# Designing a minibinder against a bacterial DUF5076 protein

The target was a bacterial protein containing a DUF5076 domain. Its binding site combined an exposed strand edge with a helical surface bearing both hydrophobic and charged side chains.

Target sequence: MSTHPNQLGIPPGPLADTDAVELARIWSSGGHQYFVLDVAKLGDDPAVWGMCALDLMKHAARAYQHLDGRSKEDAYKQILLGFTVEMQHPTEPL

The starting minibinder, 88 residues long: SPAKYTQLGPGIVLVEKPMGTKKDIDDYFDKMLEAPNSEKNQAILKMRGSMLKDFVDESGSEEAKGLLSLSPDESAQVMLDTVEEYLQ

Backbone model:
């Protein structure tokens, strides 16, 4: 078992639920992104990933408003910029 | 280098990829601003405009509800303006 001082904690609901599934971990380190994905349990259905990705974008927008009061609509506009960049011009190797 | 895929266990995959640079992102948006009315760029801007309207329709503030009345061309212009703001 390994931990990292900057890892995010497990929310109380999943922590108390023995059937909870962690779908993904996402890290930024040394100029790289790292994704750990569970594609066998809930993530066995590829459509789940699309729903989660869009939900993540919307929740990130709402989180900015809750944290510093900026418009969630303005934040969502900026999130959509990043989304289309990755869709049209995938990240190049360094 | 392309992304690297490593199986960590049954149904568990590690994906490692380089991050894109700020310059690469800025270059992409600069090219969009050079030809904002191209068929491809307009399709992208209209798609983003539609996604923004869906977000507002689902849970937008009363202030933002005016966005729902925008035509596809008008909402695409909102998204083009956002590119200009990002590059500032």
């Amino acid at each position: 078992m390994s931990t990292h001082p900057n890892q995010l904690g497990i929310p109380p609901g999943p922590l108390a639920d023995t059937d909870a599934v962690e779908l993904a971990r996402i890290w930024s380190s040394g100029g790289h992104q790292y994704f750990v994905l569970d594609v066998a349990k809930l993530g066995d259905d590829p459509a789940v990933w699309g729903m989660c990705a869009l939900d993540l974008m919307k929740h990130a927008a709402r989180a900015y408003q809750h944290l510093d009061g900026r418009s969630k609509e303005d934040a969502y506009k900026q999130i959509l910029l990043g989304f289309t960049v990755e869709m049209q011009h995938p990240t190049e190797p360094l | 280098s392309p992304a690297k895929y490593t199986q960590l266990g049954p149904g568990i995959v590690l994906v490692e990829k380089p991050m894109g640079t700020k310059k690469d992102i800025d270059d992409y948006f600069d090219k969009m601003l050079e030809a904002p009315n191209s068929e491809k760029n307009q399709a992208i801007l209209k798609m983003r405009g539609s996604m923004l309207k869906d977000f507002v329709d689902e849970s937008g503030s009363e202030e933002a509800k005016g966005l729902l009345s925008l035509s596809p061309d008008e909402s695409a212009q909102v998204m083009l303006d956002t590119v200009e703001e990002y590059l500032q």

All structures and binding effects described here were computed rather than measured, and experiments might show something different.

In the starting model, the binder's second strand and its flanking loops paired with the target backbone from G31 to V39. The binder's helices covered target residues from K58 to H89. Each round made one or two replacements in the best design so far, which I call the template.

## The paired strand and the helices beside it

Round 1 made E16L/E58Q, and predicted binding went down sharply. In the template, binder E16 lay against target Y34 on the strand, while E58, on the second helix, formed salt bridges with target K58 and R62. The variant could not be placed reliably on the target, so there were no new contacts to read. Both replacements removed a negative charge, and this round could not apportion the loss between them.

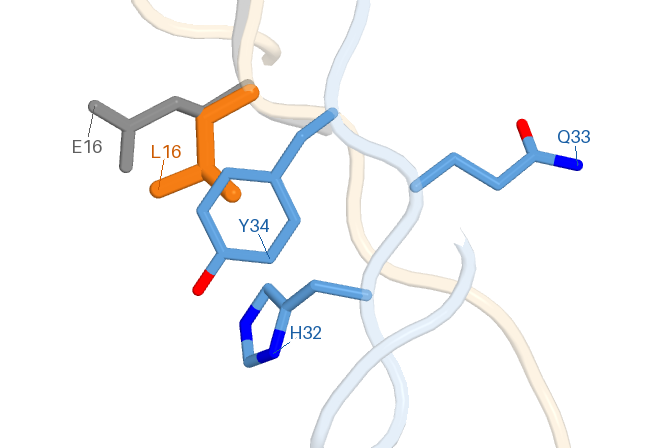
E16L beside target H32, Q33 and Y34, with the old side chain in gray, the new one in orange and target residues in blue. Dashes in these pictures mark polar contacts in a single prediction; the text follows the consensus of the predictions, so the two can differ.

Introduced into the template in round 2, M19Q/F29Y produced a loss in predicted binding. In the loop after the binder's second strand, Q19 kept methionine's backbone hydrogen bond with target G31 and added a hydrogen bond to S28. On the first helix, F29 had touched target L81 and V85, whereas Y29 reached only L81, and binder I25 also shifted from V85 to L81. A hydroxyl may have suited that hydrophobic patch poorly, though the pair left the cause open.

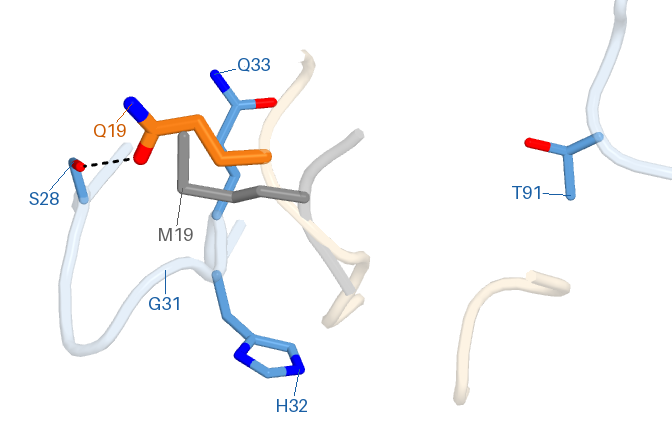
M19Q with target S28, G31, H32 and Q33.

Round 3 assessed K17Q/P18I, and the binder was predicted to underperform the template by a wide margin. Binder K17 had paired with the backbone of target Q33, hydrogen-bonded to Q33 and T91, and leaned on F35, while P18 rested against H32. No dependable bound arrangement emerged for the variant. Losing lysine's reach and charge, or proline's restraint on the backbone, could have unsettled the end of the strand.

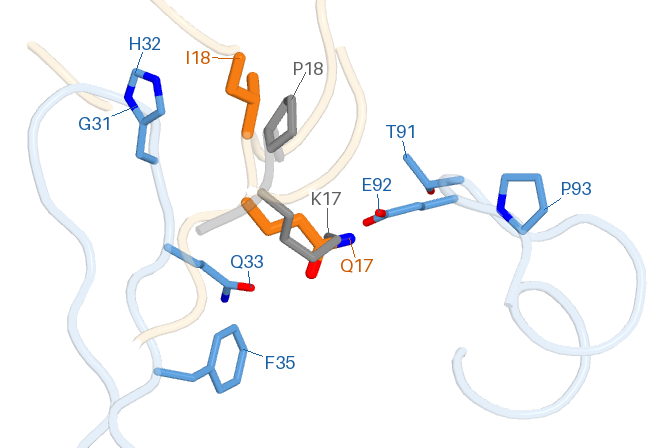
K17Q/P18I near target H32, Q33, F35 and T91.

With L52Y, in round 4, the binder was expected to grip the target far worse. L52, on the second helix, had packed against target K77, and the model found no convincing complex with tyrosine there. I would infer that the larger, polar-tipped ring did not fit where leucine lay between the helices.

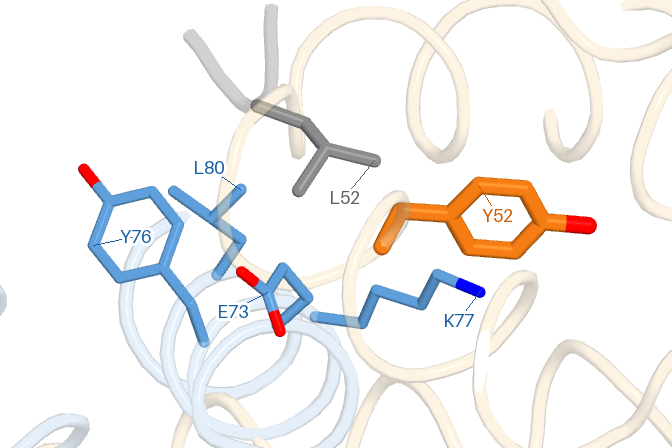
L52Y laid onto the earlier design's pose, with target E73, Y76, K77 and L80.

Round 5 set the E16H variant against the template, and its modelled binding was much weaker. Glutamate had rested on target Y34, while the histidine variant had no trustworthy placement. A change at position 16 was thus enough for a large loss, so round 1 could not be taken as evidence against E58Q. Since neither leucine nor histidine is acidic, the carboxylate may have mattered, although the packing contact alone did not explain why.

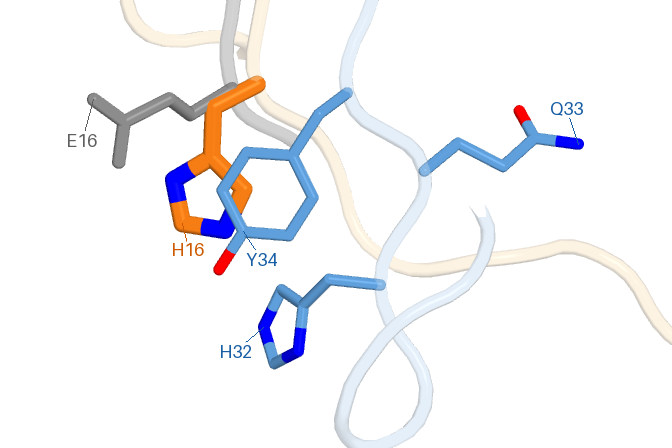
E16H beside target H32, Q33 and Y34.

## The helical face

Round 6 made Y28R/F29M, and computed binding fell steeply. Binder Y28 had covered target V85, Q88 and H89; arginine kept V85 and H89, lost Q88 and formed a salt bridge with E86. M29 touched target L81 and V85, as phenylalanine had. Farther off, binder K17 gained a salt bridge to target E86 but lost a hydrogen bond to Q33 and its packing on F35. The new charge pairs may have been a poor exchange for aromatic packing at position 28, but neither replacement was tested alone.

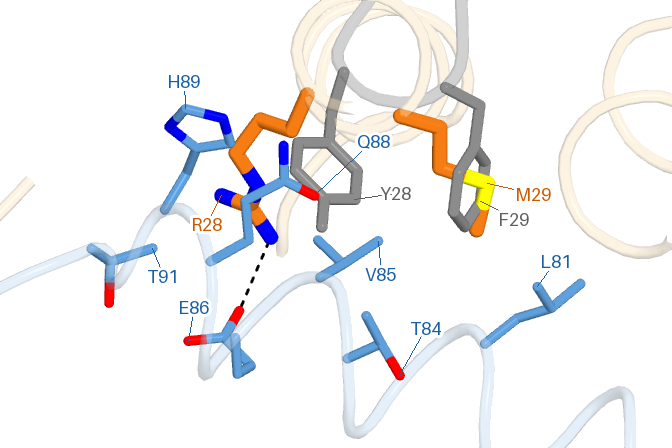
Y28R/F29M facing target L81, V85, E86, Q88 and H89.

Put into the template in round 7, F55W/S61L produced a large loss in predicted binding. Binder F55 had sat among target K58, A61, R62, K72, E73 and Y76, and S61, in the following loop, had made a backbone hydrogen bond to E73. The variant's position was too uncertain to assign contacts. Tryptophan may have crowded the site, or leucine may have disturbed a turn suited to a small polar residue.

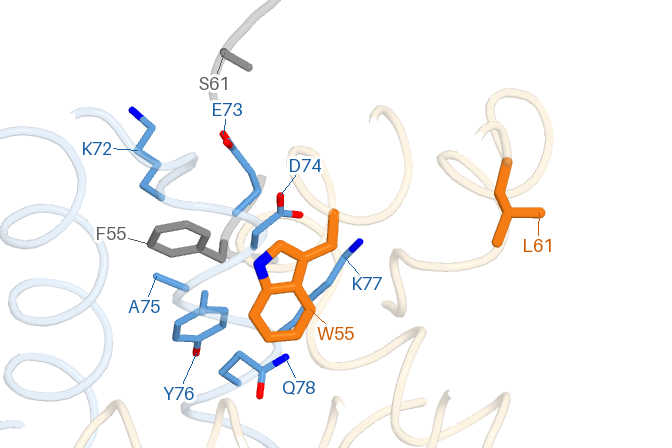
F55W/S61L superimposed on the earlier design's pose, with target K72, E73, Y76 and K77.

Round 8 assessed F55L, and the binder was predicted to perform like the template. Of phenylalanine's partners, leucine kept only target K58 and Y76, while other contacts shifted across the interface. The ring's broad reach was apparently dispensable, with a smaller hydrophobic side chain serving about as well. The starting design remained the template.

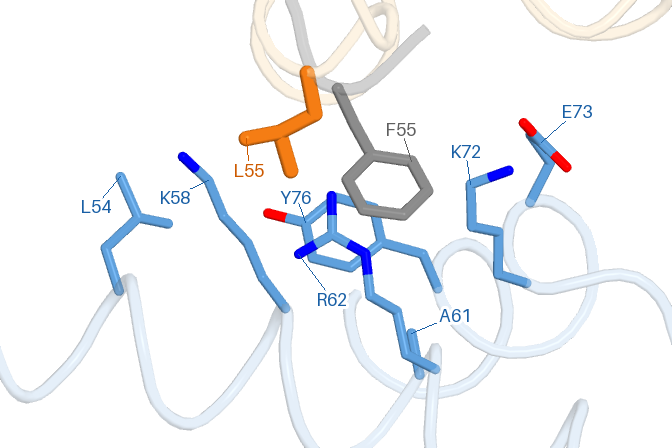
F55L among target K58, A61, R62, K72, E73 and Y76.

## Around target F35, L81 and T84

With V15L/F29L, in round 9, the binder gripped the target better in the prediction. Binder L15 preserved valine's backbone pairing and packing with target F35 and also reached L94. L29 retained phenylalanine's contacts with target L81 and V85, and binder K17 gained a salt bridge to E86. Either longer reach from the strand or an easier fit against the helix could have helped. Both replacements were carried forward in the new template.

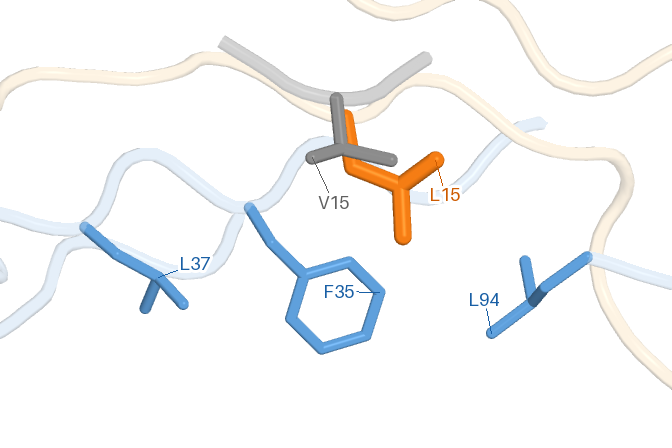
V15L with target F35, L37 and L94.

Round 10 compared the R48M variant with that template, and the variant was predicted to bind tighter. Arginine, on the binder's second helix, had lain across target L80, L81 and T84 without forming a salt bridge, and methionine touched the same residues. The likely benefit was chemical: methionine offered a flexible packing surface without holding a charge against a largely nonpolar patch. Binder M51 and T82 also regained contact with target F83 and L81, respectively. R48M joined the template.

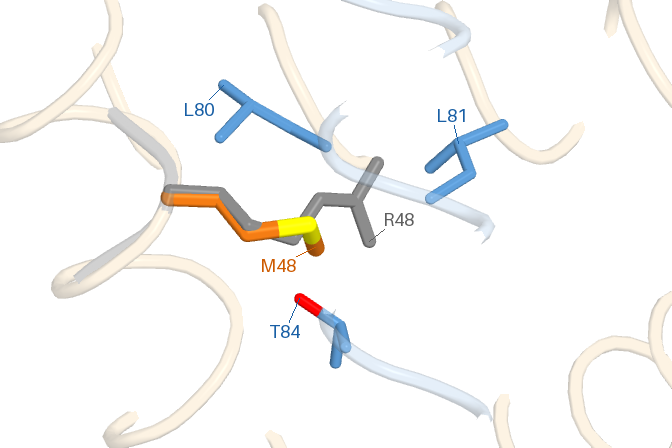
R48M against target L80, L81 and T84.

## The strand's end near target H32

Round 11 made P18K, and predicted binding stayed put. Lysine kept proline's contact with target H32 and added packing and a backbone hydrogen bond to E92. Meanwhile, binder K17 lost a hydrogen bond to target Q33, and L15 traded its packing on F35 for L94. These changes may have cancelled out, and the replacement was not kept. Proline was evidently not essential, which made K17Q the stronger suspect in round 3 without clearing P18I.

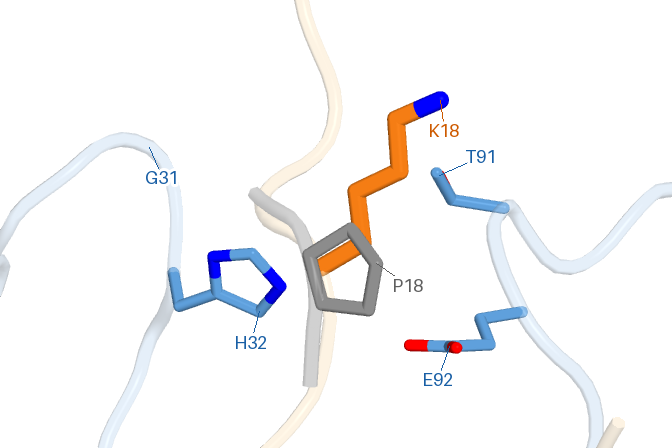
P18K near target G31, H32, T91 and E92.

Introduced alone in round 12, M19Q produced no net change in computed binding. Glutamine preserved the backbone bond with target G31 and the packing on H32 and Q33, and turned methionine's contact with S28 into a hydrogen bond. Such a bond often gains little, because both partners give up water to form it. The result pointed toward F29Y as the liability in round 2, although that round used an earlier template. M19 was retained.

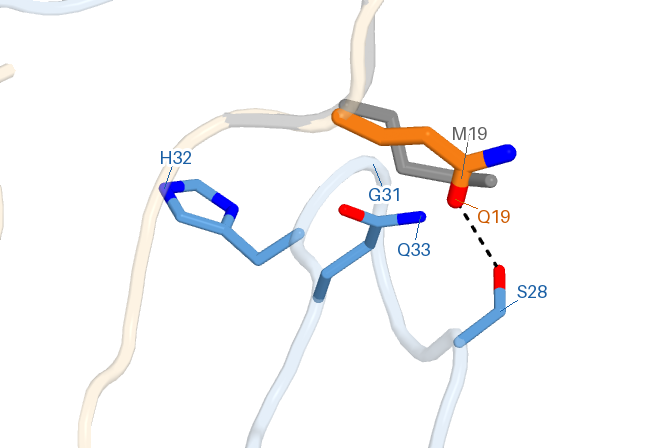
M19Q beside target S28, G31, H32 and Q33.

## The fourth helix and the strand's side chains

Round 13 assessed V83I, and the binder's predicted performance matched the template's. Valine, on the fourth helix, had only grazed target L81, whereas the longer isoleucine packed against it. Other binder residues already covered L81, so perhaps little surface remained to bury. The template was unchanged.

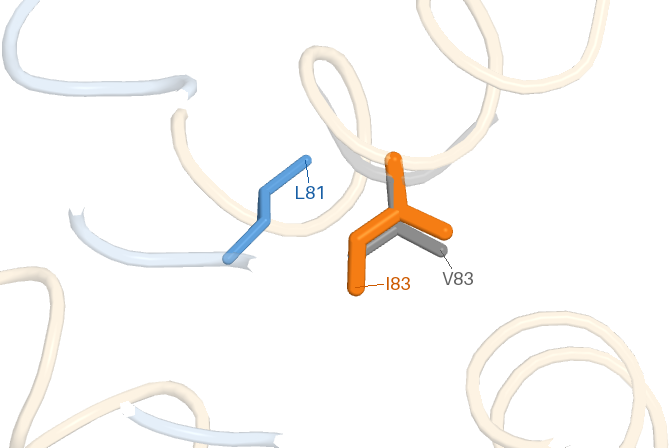
V83I next to target L81.

With L15V/P18K, in round 14, the binder was expected to hold the target about as well as before. V15 kept the backbone pairing with target F35 but lost leucine's packing on it, and K18 again added contacts with E92 to the one with H32. Because P18K alone had been neutral, returning to valine seemed to cost little. That suggested F29L as the more useful half of round 9, though it was never tried alone. Neither of this round's replacements was adopted.

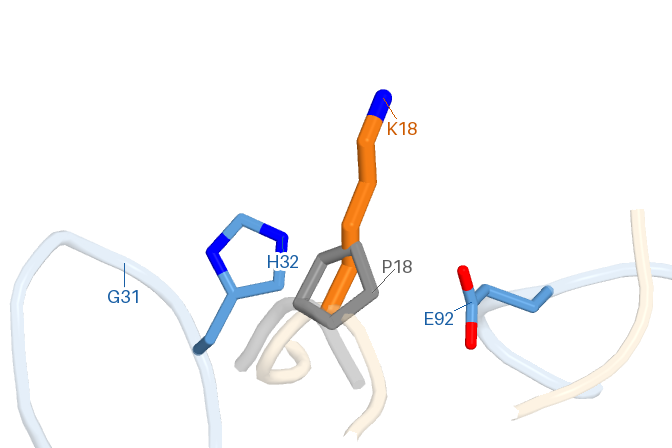
P18K with target G31, H32 and E92.

In round 15 it was the L14V variant versus the template, and their modelled binding was about the same. Binder L14 had rested on target Y34; valine touched V36 instead, while binder L8 lost its own contact with V36. Valine suits strands well, and the change appeared simply to redistribute the packing. The template kept L14.

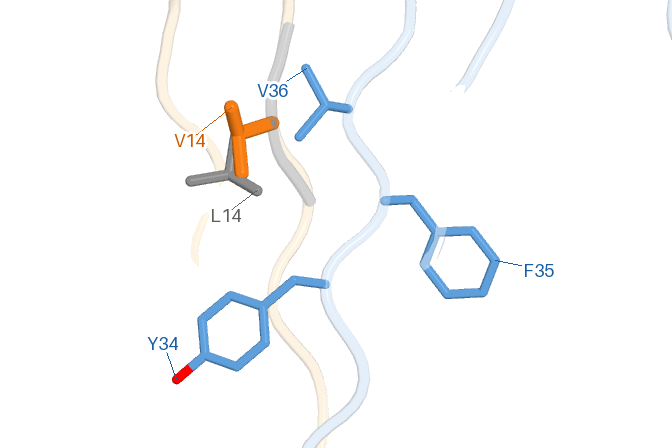
L14V alongside target Y34, F35 and V36.

Round 16 made Y86W, and predicted binding held roughly level. Tryptophan kept tyrosine's contact with target L81 and extended to Q78. Extra contact with a polar residue, from near the binder's end, probably offered little, and the replacement was not taken up.

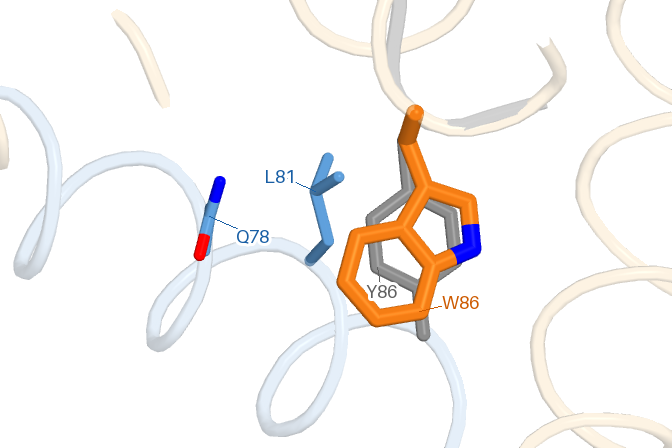
Y86W with target Q78 and L81.

## The interface as a whole

The best design was the template established in round 10, carrying V15L/F29L/R48M. It was predicted to bind far better than the starting design, and its interface was modelled with confidence.

Final sequence: SPAKYTQLGPGIVLLEKPMGTKKDIDDYLDKMLEAPNSEKNQAILKMMGSMLKDFVDESGSEEAKGLLSLSPDESAQVMLDTVEEYLQ

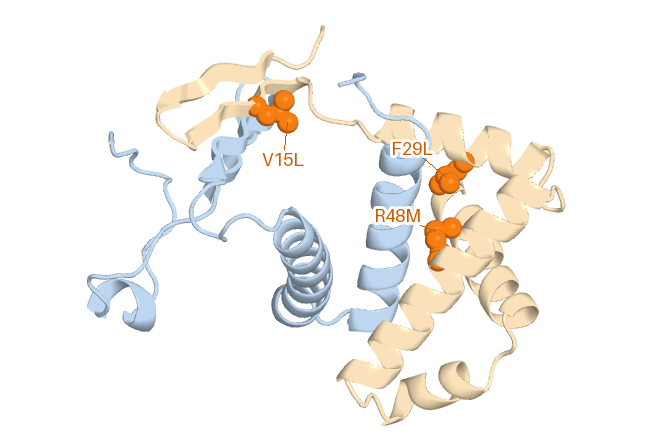
The whole final complex, with the target in pale blue, the binder in pale orange and side chains that differ from the start as orange spheres.

Along the target's strand edge, the predictions favored a binder that paired its backbone through G11, V13, L15, K17 and M19. They supported keeping glutamate at 16, which hydrogen-bonded to target Y34 in the final model, and, less certainly, lysine at 17. Leucine or valine served at binder positions 14 and 15, proline or lysine at 18, and methionine or glutamine at 19.

Against target L80, L81, T84 and V85, the predictions favored uncharged, moderately sized hydrophobic side chains: methionine at binder position 48 and probably leucine at 29. Farther along the helical face, they preferred leucine to tyrosine at 52 and accepted phenylalanine or leucine at 55. Binder Y28, E58 and S61 were changed only in pairs that fared badly, so keeping them was the cautious reading.

The changes to avoid, by these predictions, were removing the acid at binder position 16, placing a charge at 48, and putting bulkier rings at 52 or, possibly, 29 and 55. Larger side chains at 83 and 86 added contact without improving predicted binding.